User: The target is a pyridoxamine 5'-phosphate oxidase family protein from Aeromicrobium: MSQTGPTVLDHDEALALLGAGVVGRIAFVDHDGTLQLVPVNYRELDGDVFWLTAAGGILARSADADQVAFQVDHHDDTFQSGWSILLRGRAEVVHDEGLAATLADRGLRPWAPGERTTLVRLRAAAMTGRRVRLAPA

The starting design is a 70-residue minibinder: GKKVTFKEAIKAIKELYDLSSPEDSKALVMKYQFLAKYRDASPEERQKLLDEVYEEAKKGIEEEKKKNAQ

The predicted pose of the binder on its target:
């Protein structure tokens, strides 16, 4: 029996697709044991994933977690396929204004003008990527 | 002259995708890298990106046709 299953993307392919996305999800276990799953606007830069968070909010607490997962996916009706990237690693707060400016130029900006936000980096310890066929029309 | 349109660029990448083996992800990666660059580019840069990705796709199509012929 033959089937068309997911294709594992090599590292450079997965990194390229990660760099093309703009919205993903962060998952982590919060201080009270709650499993959090939160959508984020993100940008990839040099293999790291970045997002902004309000101080004291749910996403700020991701920097306290032992492990953070990040996932992004896309489906493509024209190519009748989809792809997904999963990262695992640790999040950390970044205090580098130059880096924040670079990411802002790439579209990572606060939702509201004047909103004070903190830049968070996910340093990926593991990345996996897969490509799948979508259901035929 | 030879100003490649967005539709033409995407169509060329799709042709490469259709000619490639099912496990080959190169055309899919090509599309999404192009889209990301195009999103961030100035109007002047966008035409260069269209021309470049179209030529890259055309070269890939030629390579795939050679492989499929032998």
């Amino acid at each position: 029996m033959s089937q068309t299953g997911p294709t594992v993307l090599d590292h450079d392919e997965a990194l390229a697709l990660l760099g093309a996305g703009v919205v993903g999800r962060i998952a982590f276990v919060d201080h009270d044991g709650t499993l959090q799953l939160v959508p984020v606007n993100y940008r990839e830069l040099d293999g790291d994933v970045f997002w902004l968070t309000a101080a004291g909010g749910i996403l700020a607490r991701s920097a306290d977690a032992d492990q953070v997962a990040f996932q992004v996916d896309h489906h493509d009706d024209t190519f009748q396929s989809g792809w997904s990237i999963l990262l695992r690693g640790r999040a950390e707060v970044v205090h580098d204004e130059g880096l924040a400016a670079t990411l802002a130029d790439r579209g990572l900006r606060p939702w509201a003008p004047g909103e004070r936000t903190t830049l968070v980096r996910l340093r990926a310890a593991a990345m996996t990527g897969r490509r799948v066929r979508l259901a035929p029309a | 002259g030879k100003k490649v349109t967005f539709k033409e660029a995407i169509k060329a990448i799709k042709e490469l995708y259709d000619l490639s083996s099912p496990e080959d992800s190169k055309a899919l990666v090509m599309k999404y890298q192009f889209l990301a660059k195009y999103r961030d580019a100035s109007p002047e840069e966008r035409q260069k990106l269209l021309d470049e990705v179209y030529e890259e796709a055309k070269k890939g199509i030629e390579e795939e046709k050679k492989k499929n012929a032998q």

Where do they meet?

Expert: The site spans the target's helical E13, A16, L17, A20, T78 and F79, and its strand residues H74, D76, W83, R131 and R133. All structures and outcomes here are computed predictions rather than measurements. Each binder mutant is compared with the reference, the best design so far.

User: What does Y32→W do?

Expert: Y32, in the binder's second helix, packs against target L17, H74, D76 and W83 and hydrogen-bonds to D76. The mutation is predicted to be tolerated, ranking about level, though its pose is too uncertain to interpret. The reference stays.

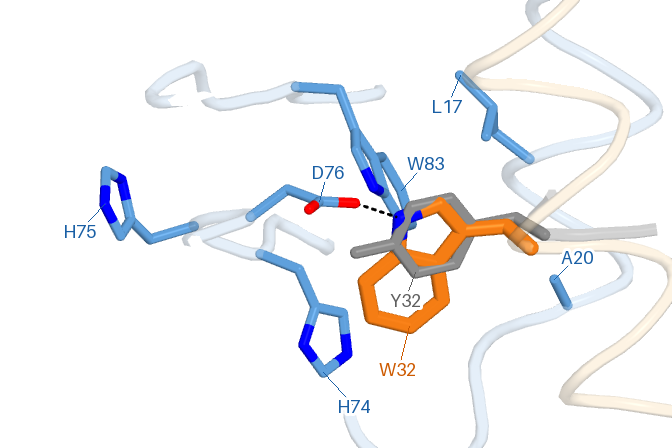
Y32→W near target L17, H74, D76 and W83, with the old side chain gray, the new orange and target residues blue. Only one of the repeated predictions is pictured each time, with dashes for its possible hydrogen bonds; the text goes by what most predictions agree on, which may be fewer bonds.

User: And P22→T, A27→L and A36→Y?

Expert: The backbone of loop residue P22 hydrogen-bonds to target R131. In the second helix, A27 grazes target F79 and A36 rests on target A20. The set is predicted to be damaging. No reliable pose emerges, though crowding where the alanines sat is conceivable.

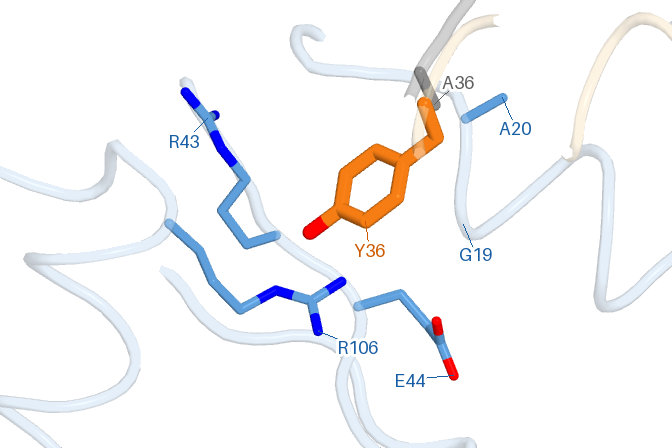
A36→Y overlaid on the earlier pose, near target G19, A20 and R43.

User: How about Y17→D?

Expert: Y17, in the first helix, lies against target F79. This mutation is predicted to be advantageous and becomes the reference. Aspartate still touches F79 and adds a salt bridge to target R131, so charge pairing probably explains the gain. Binder P22's backbone bond shifts to target R133.

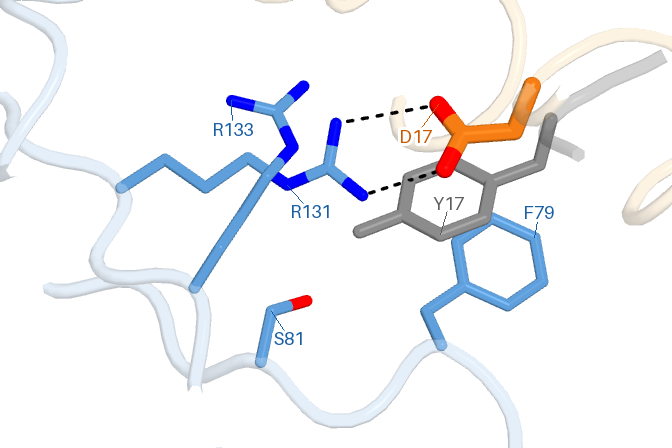
Y17→D beside target F79, R131 and R133.

User: What about I13→L, L16→W and Q33→R?

Expert: In the first helix, I13 touches target F79 and L16 has no steady partner. Q33, in the second, contacts target A16. Together the mutations are predicted to be strongly advantageous, and all enter the reference.

Binder L13 only brushes F79, W16 has no lasting contact, and R33 stays on A16. Binder S21 gains a backbone bond to target R133, and Y32 reaches target A20. Arginine may suit the nearby acidic target D12, but no salt bridge appears, and no single mutation can take the credit.

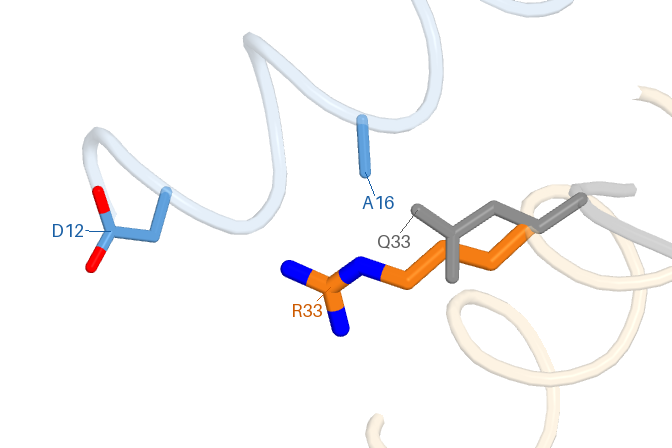
Q33→R beside target D12 and A16.

User: What happens with D17→W, P22→S and Y32→K?

Expert: D17 now pairs with both target R131 and R133, P22's backbone bonds to R133, and Y32 hydrogen-bonds to target H74 and D76. The prediction is a severely damaging combination, with no dependable pose. Losing both the acid and the aromatic ring is a plausible cause.

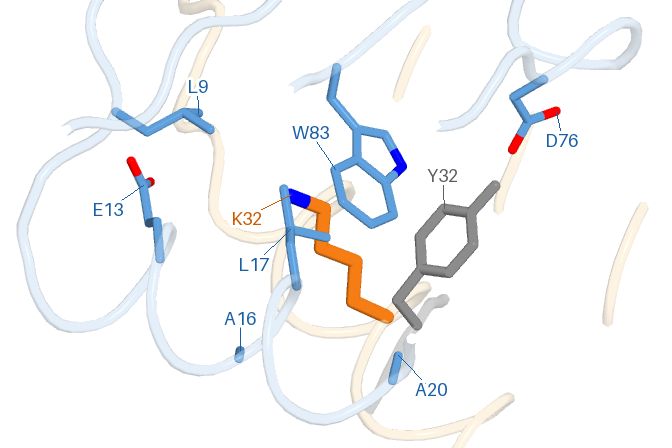
Y32→K overlaid on the earlier pose, among target L17, A20, D76 and W83.

User: And D17→N with V29→I?

Expert: D17 bridges the two target arginines, while V29, in the second helix, touches target E13. This pair is predicted to be very damaging. N17 still hydrogen-bonds to both arginines, and I29 also reaches target L17. Neutral hydrogen bonds may be a poor substitute for salt bridges, although the larger isoleucine could contribute.

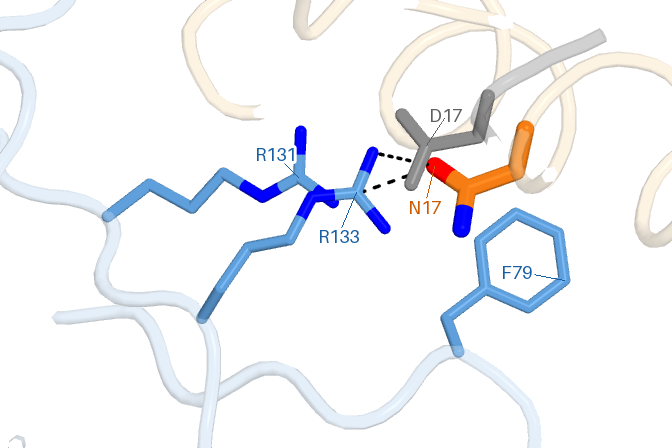
D17→N beside target F79, R131 and R133.

User: How do L28→I and K31→M fare?

Expert: Both sit in the second helix against target F79. L28 also contacts target R131, and K31 forms a salt bridge with target D76. The mutant is predicted to be highly damaging, and its placement is uncertain. Methionine cannot pair with D76, and isoleucine branches closer to the backbone, so either could be responsible.

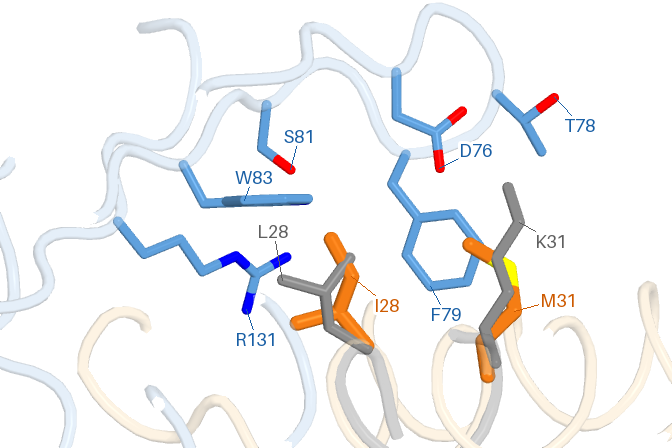
L28→I and K31→M near target D76, F79, W83 and R131.

User: What about A27→V and R33→Q?

Expert: A27 skims target F79, and R33 lies on target A16. A strongly damaging effect is predicted. V27 has no steady contact, while Q33 keeps A16. Binder S21 and D24 lose their backbone bonds to target R133, and S25 its bond to target R131, although D24 gains one there. Disturbance around the loop may explain the decline.

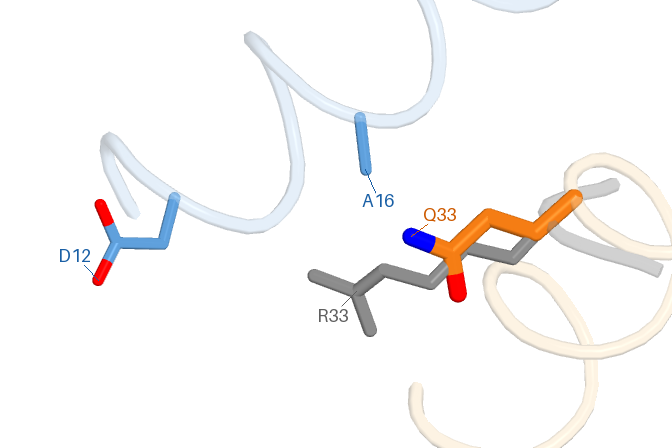
R33→Q near target D12 and A16.

User: Suppose we take E23→D, L28→Q and K31→G?

Expert: Loop residue E23 hardly touches target T7, while L28 and K31 flank target F79, with K31 bridging to D76. These mutations are predicted to be severely damaging, leaving no trustworthy pose. Glutamine probably packs less well there, and glycine removes the charge and tends to loosen helices.

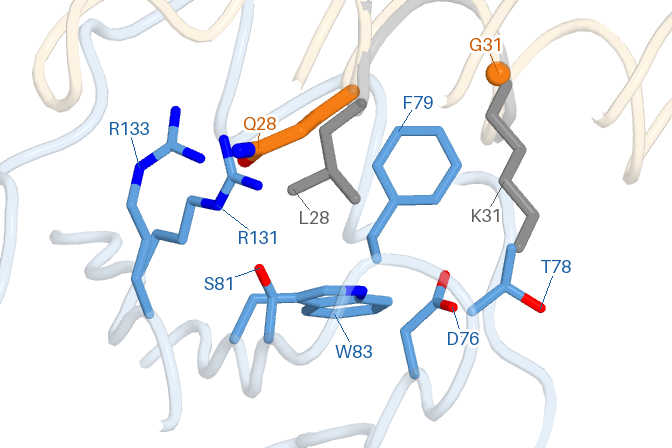
L28→Q and K31→G overlaid on the earlier pose, near target D76, F79 and R131.

User: And Y32→F with R33→Q?

Expert: Y32 packs among target L17, A20, H74 and W83, bonding to H74 and D76, and R33 touches target A16. The pair is predicted to be very damaging. F32 keeps most of the packing but lacks the hydroxyl for those bonds. Q33 stays on A16, and binder S21 again loses its bond to target R133. Both mutants carrying R33→Q suffer, suggesting arginine matters, though neither isolates it.

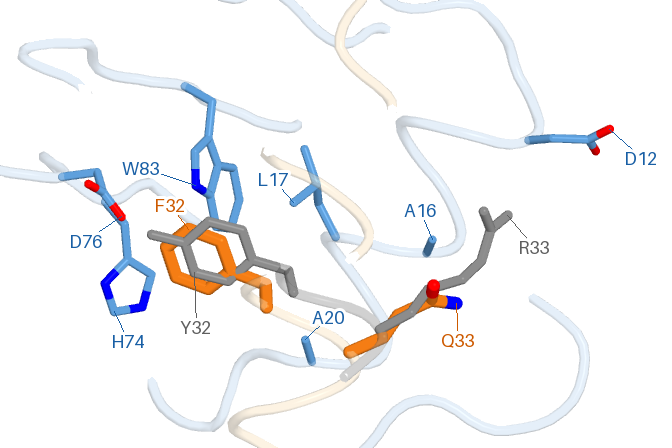
Y32→F and R33→Q near target A16, L17, H74, D76 and W83.

User: What does S21→Q do?

Expert: S21, in the loop, bonds to target R133 through its backbone. The mutation is predicted to be tolerated, with essentially no change, and the reference keeps serine. Q21 makes the same bond, presumably because it needs no particular side chain.

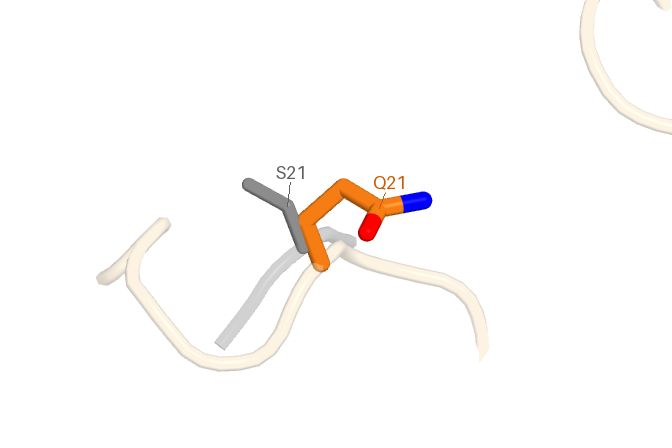
S21→Q, with no target residue close enough to be drawn.

User: How about D17→E and P22→S?

Expert: D17 pairs with target R131 and R133, and P22's backbone bonds to R133. This mutant is predicted to be highly damaging and has no reliable pose. Keeping the charge is not enough here: glutamate may be too long, or the loop may need proline's rigidity.

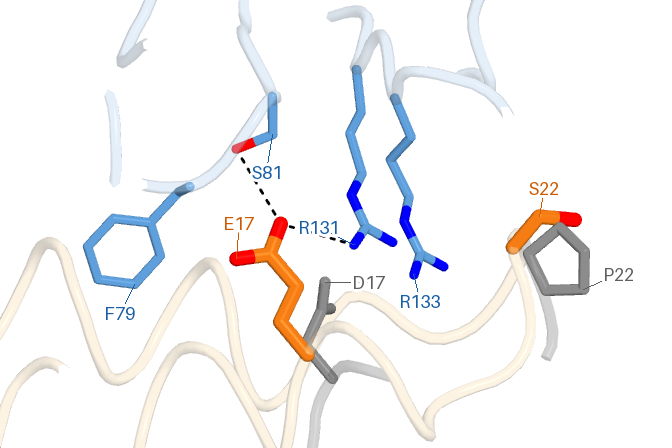
D17→E and P22→S near target F79, R131 and R133.

User: And D17→N, L28→F and R39→K?

Expert: D17 pairs with the target arginines, L28 contacts target F79 and R131, and R39, in the second helix, sits near the like-charged target R43. The trio is predicted to be strongly damaging. F28 spreads onto target D76, S81 and W83, but N17 trades salt bridges for hydrogen bonds, and K39 remains near R43. Binder Y32 also loses its bond to target H74. The missing charge at 17 is again a suspect.

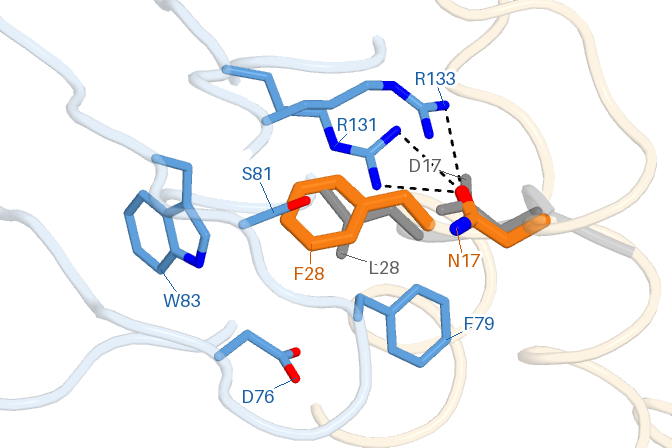
L28→F and D17→N among target D76, F79, W83, R131 and R133.

User: What about D17→I with E23→L?

Expert: D17 touches target F79 and both arginines, whereas E23 only grazes target T7. The predicted result is severely damaging, with an unresolved pose. Isoleucine offers the arginines no polar partner, which seems the likelier problem.

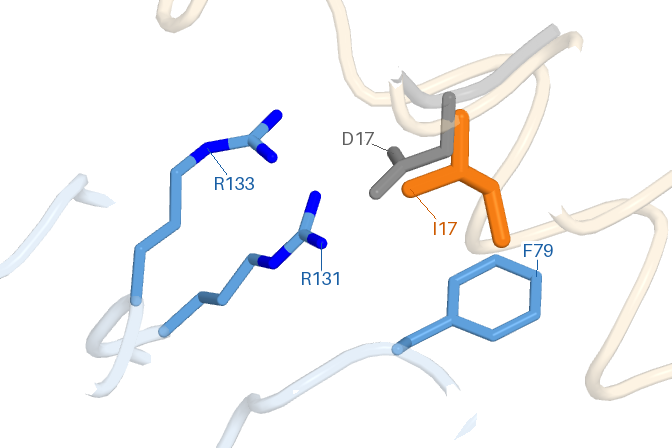
D17→I overlaid on the earlier pose, beside target F79, R131 and R133.

User: How do D24→S and V29→A fare?

Expert: The backbone of loop residue D24 bonds to target R133, and V29 contacts target E13. This pair is predicted to be advantageous and joins the reference. Both contacts survive. Binder S25 and K26 gain backbone bonds to E13, and L28 reaches target L17, although D17 and S21 lose their links to R133. Removing a negative charge and some bulk may let E13 settle against the start of the second helix.

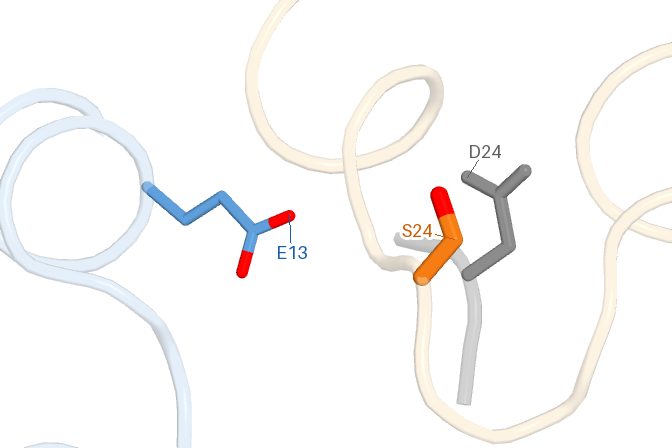
D24→S beside target E13.

User: And S24→Y with R33→V?

Expert: S24's backbone bonds to target R133, and R33 rests on target A16. The mutations are predicted to be very damaging, and no pose is dependable. Tyrosine might crowd target E13, while valine gives up arginine's reach and suits helices less well.

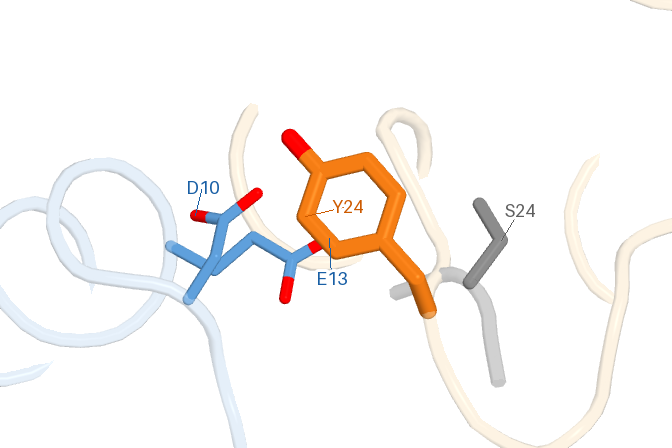
S24→Y overlaid on the earlier pose, near target D10 and E13.

User: What about K14→L, L28→I and A29→R?

Expert: K14, in the first helix, lies along target T78 and F79. L28 contacts target L17, F79 and R131, and A29 touches target E13. The combination is predicted to be highly damaging. Without a reliable pose the cause is unclear, though arginine may overfill position 29, and L28→I recurs from another poorly ranked mutant.

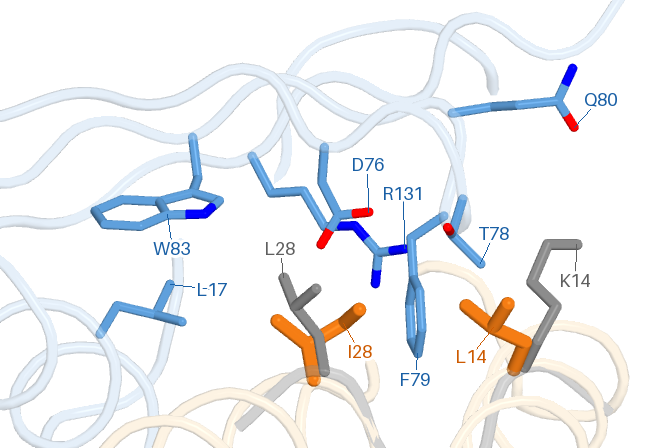
L28→I and K14→L overlaid on the earlier pose, near target L17, T78, F79 and R131.

User: Which design is best overall?

Expert: The reference carrying I13→L, L16→W, Y17→D, D24→S, V29→A and Q33→R ranks far above the start and has a confidently predicted interface. Its sequence is: GKKVTFKEAIKALKEWDDLSSPESSKALAMKYRFLAKYRDASPEERQKLLDEVYEEAKKGIEEEKKKNAQ

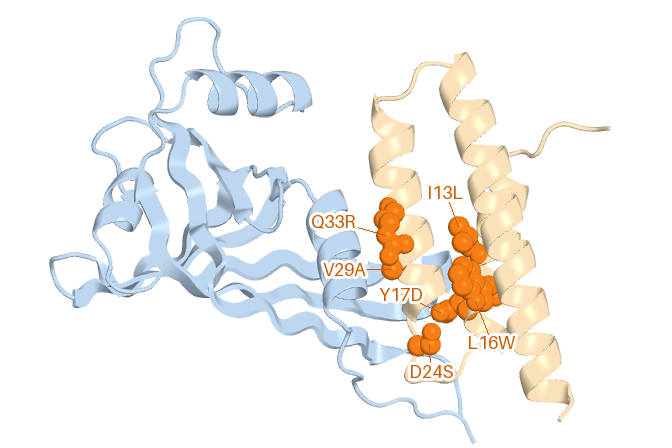
The final complex, with the target pale blue, the binder pale orange and side chains that differ from the start as orange spheres.

User: What does this target want from a binder?

Expert: The predictions favor aspartate at binder position 17, paired with target R131, the only gain traced to a single mutation. They favor K14, L28 and K31 around target F79, with K31 also pairing with target D76. At 32 they favor an aromatic ring against target L17, H74 and W83, with a hydrogen-bond donor for D76. Tryptophan is tolerated there in the starting design, though with an uncertain pose.

Small, uncharged residues at 24 and 29 appear to help the binder's backbone engage target E13. Proline at 22 and arginine at 33 are worth keeping, while 21 accepts glutamine.

The predictions discourage replacing D17, L28 or K31, putting phenylalanine or lysine at 32, and adding bulk at 24, 27 or 29. These cautions all come from combined mutations, so each is tentative for any one position.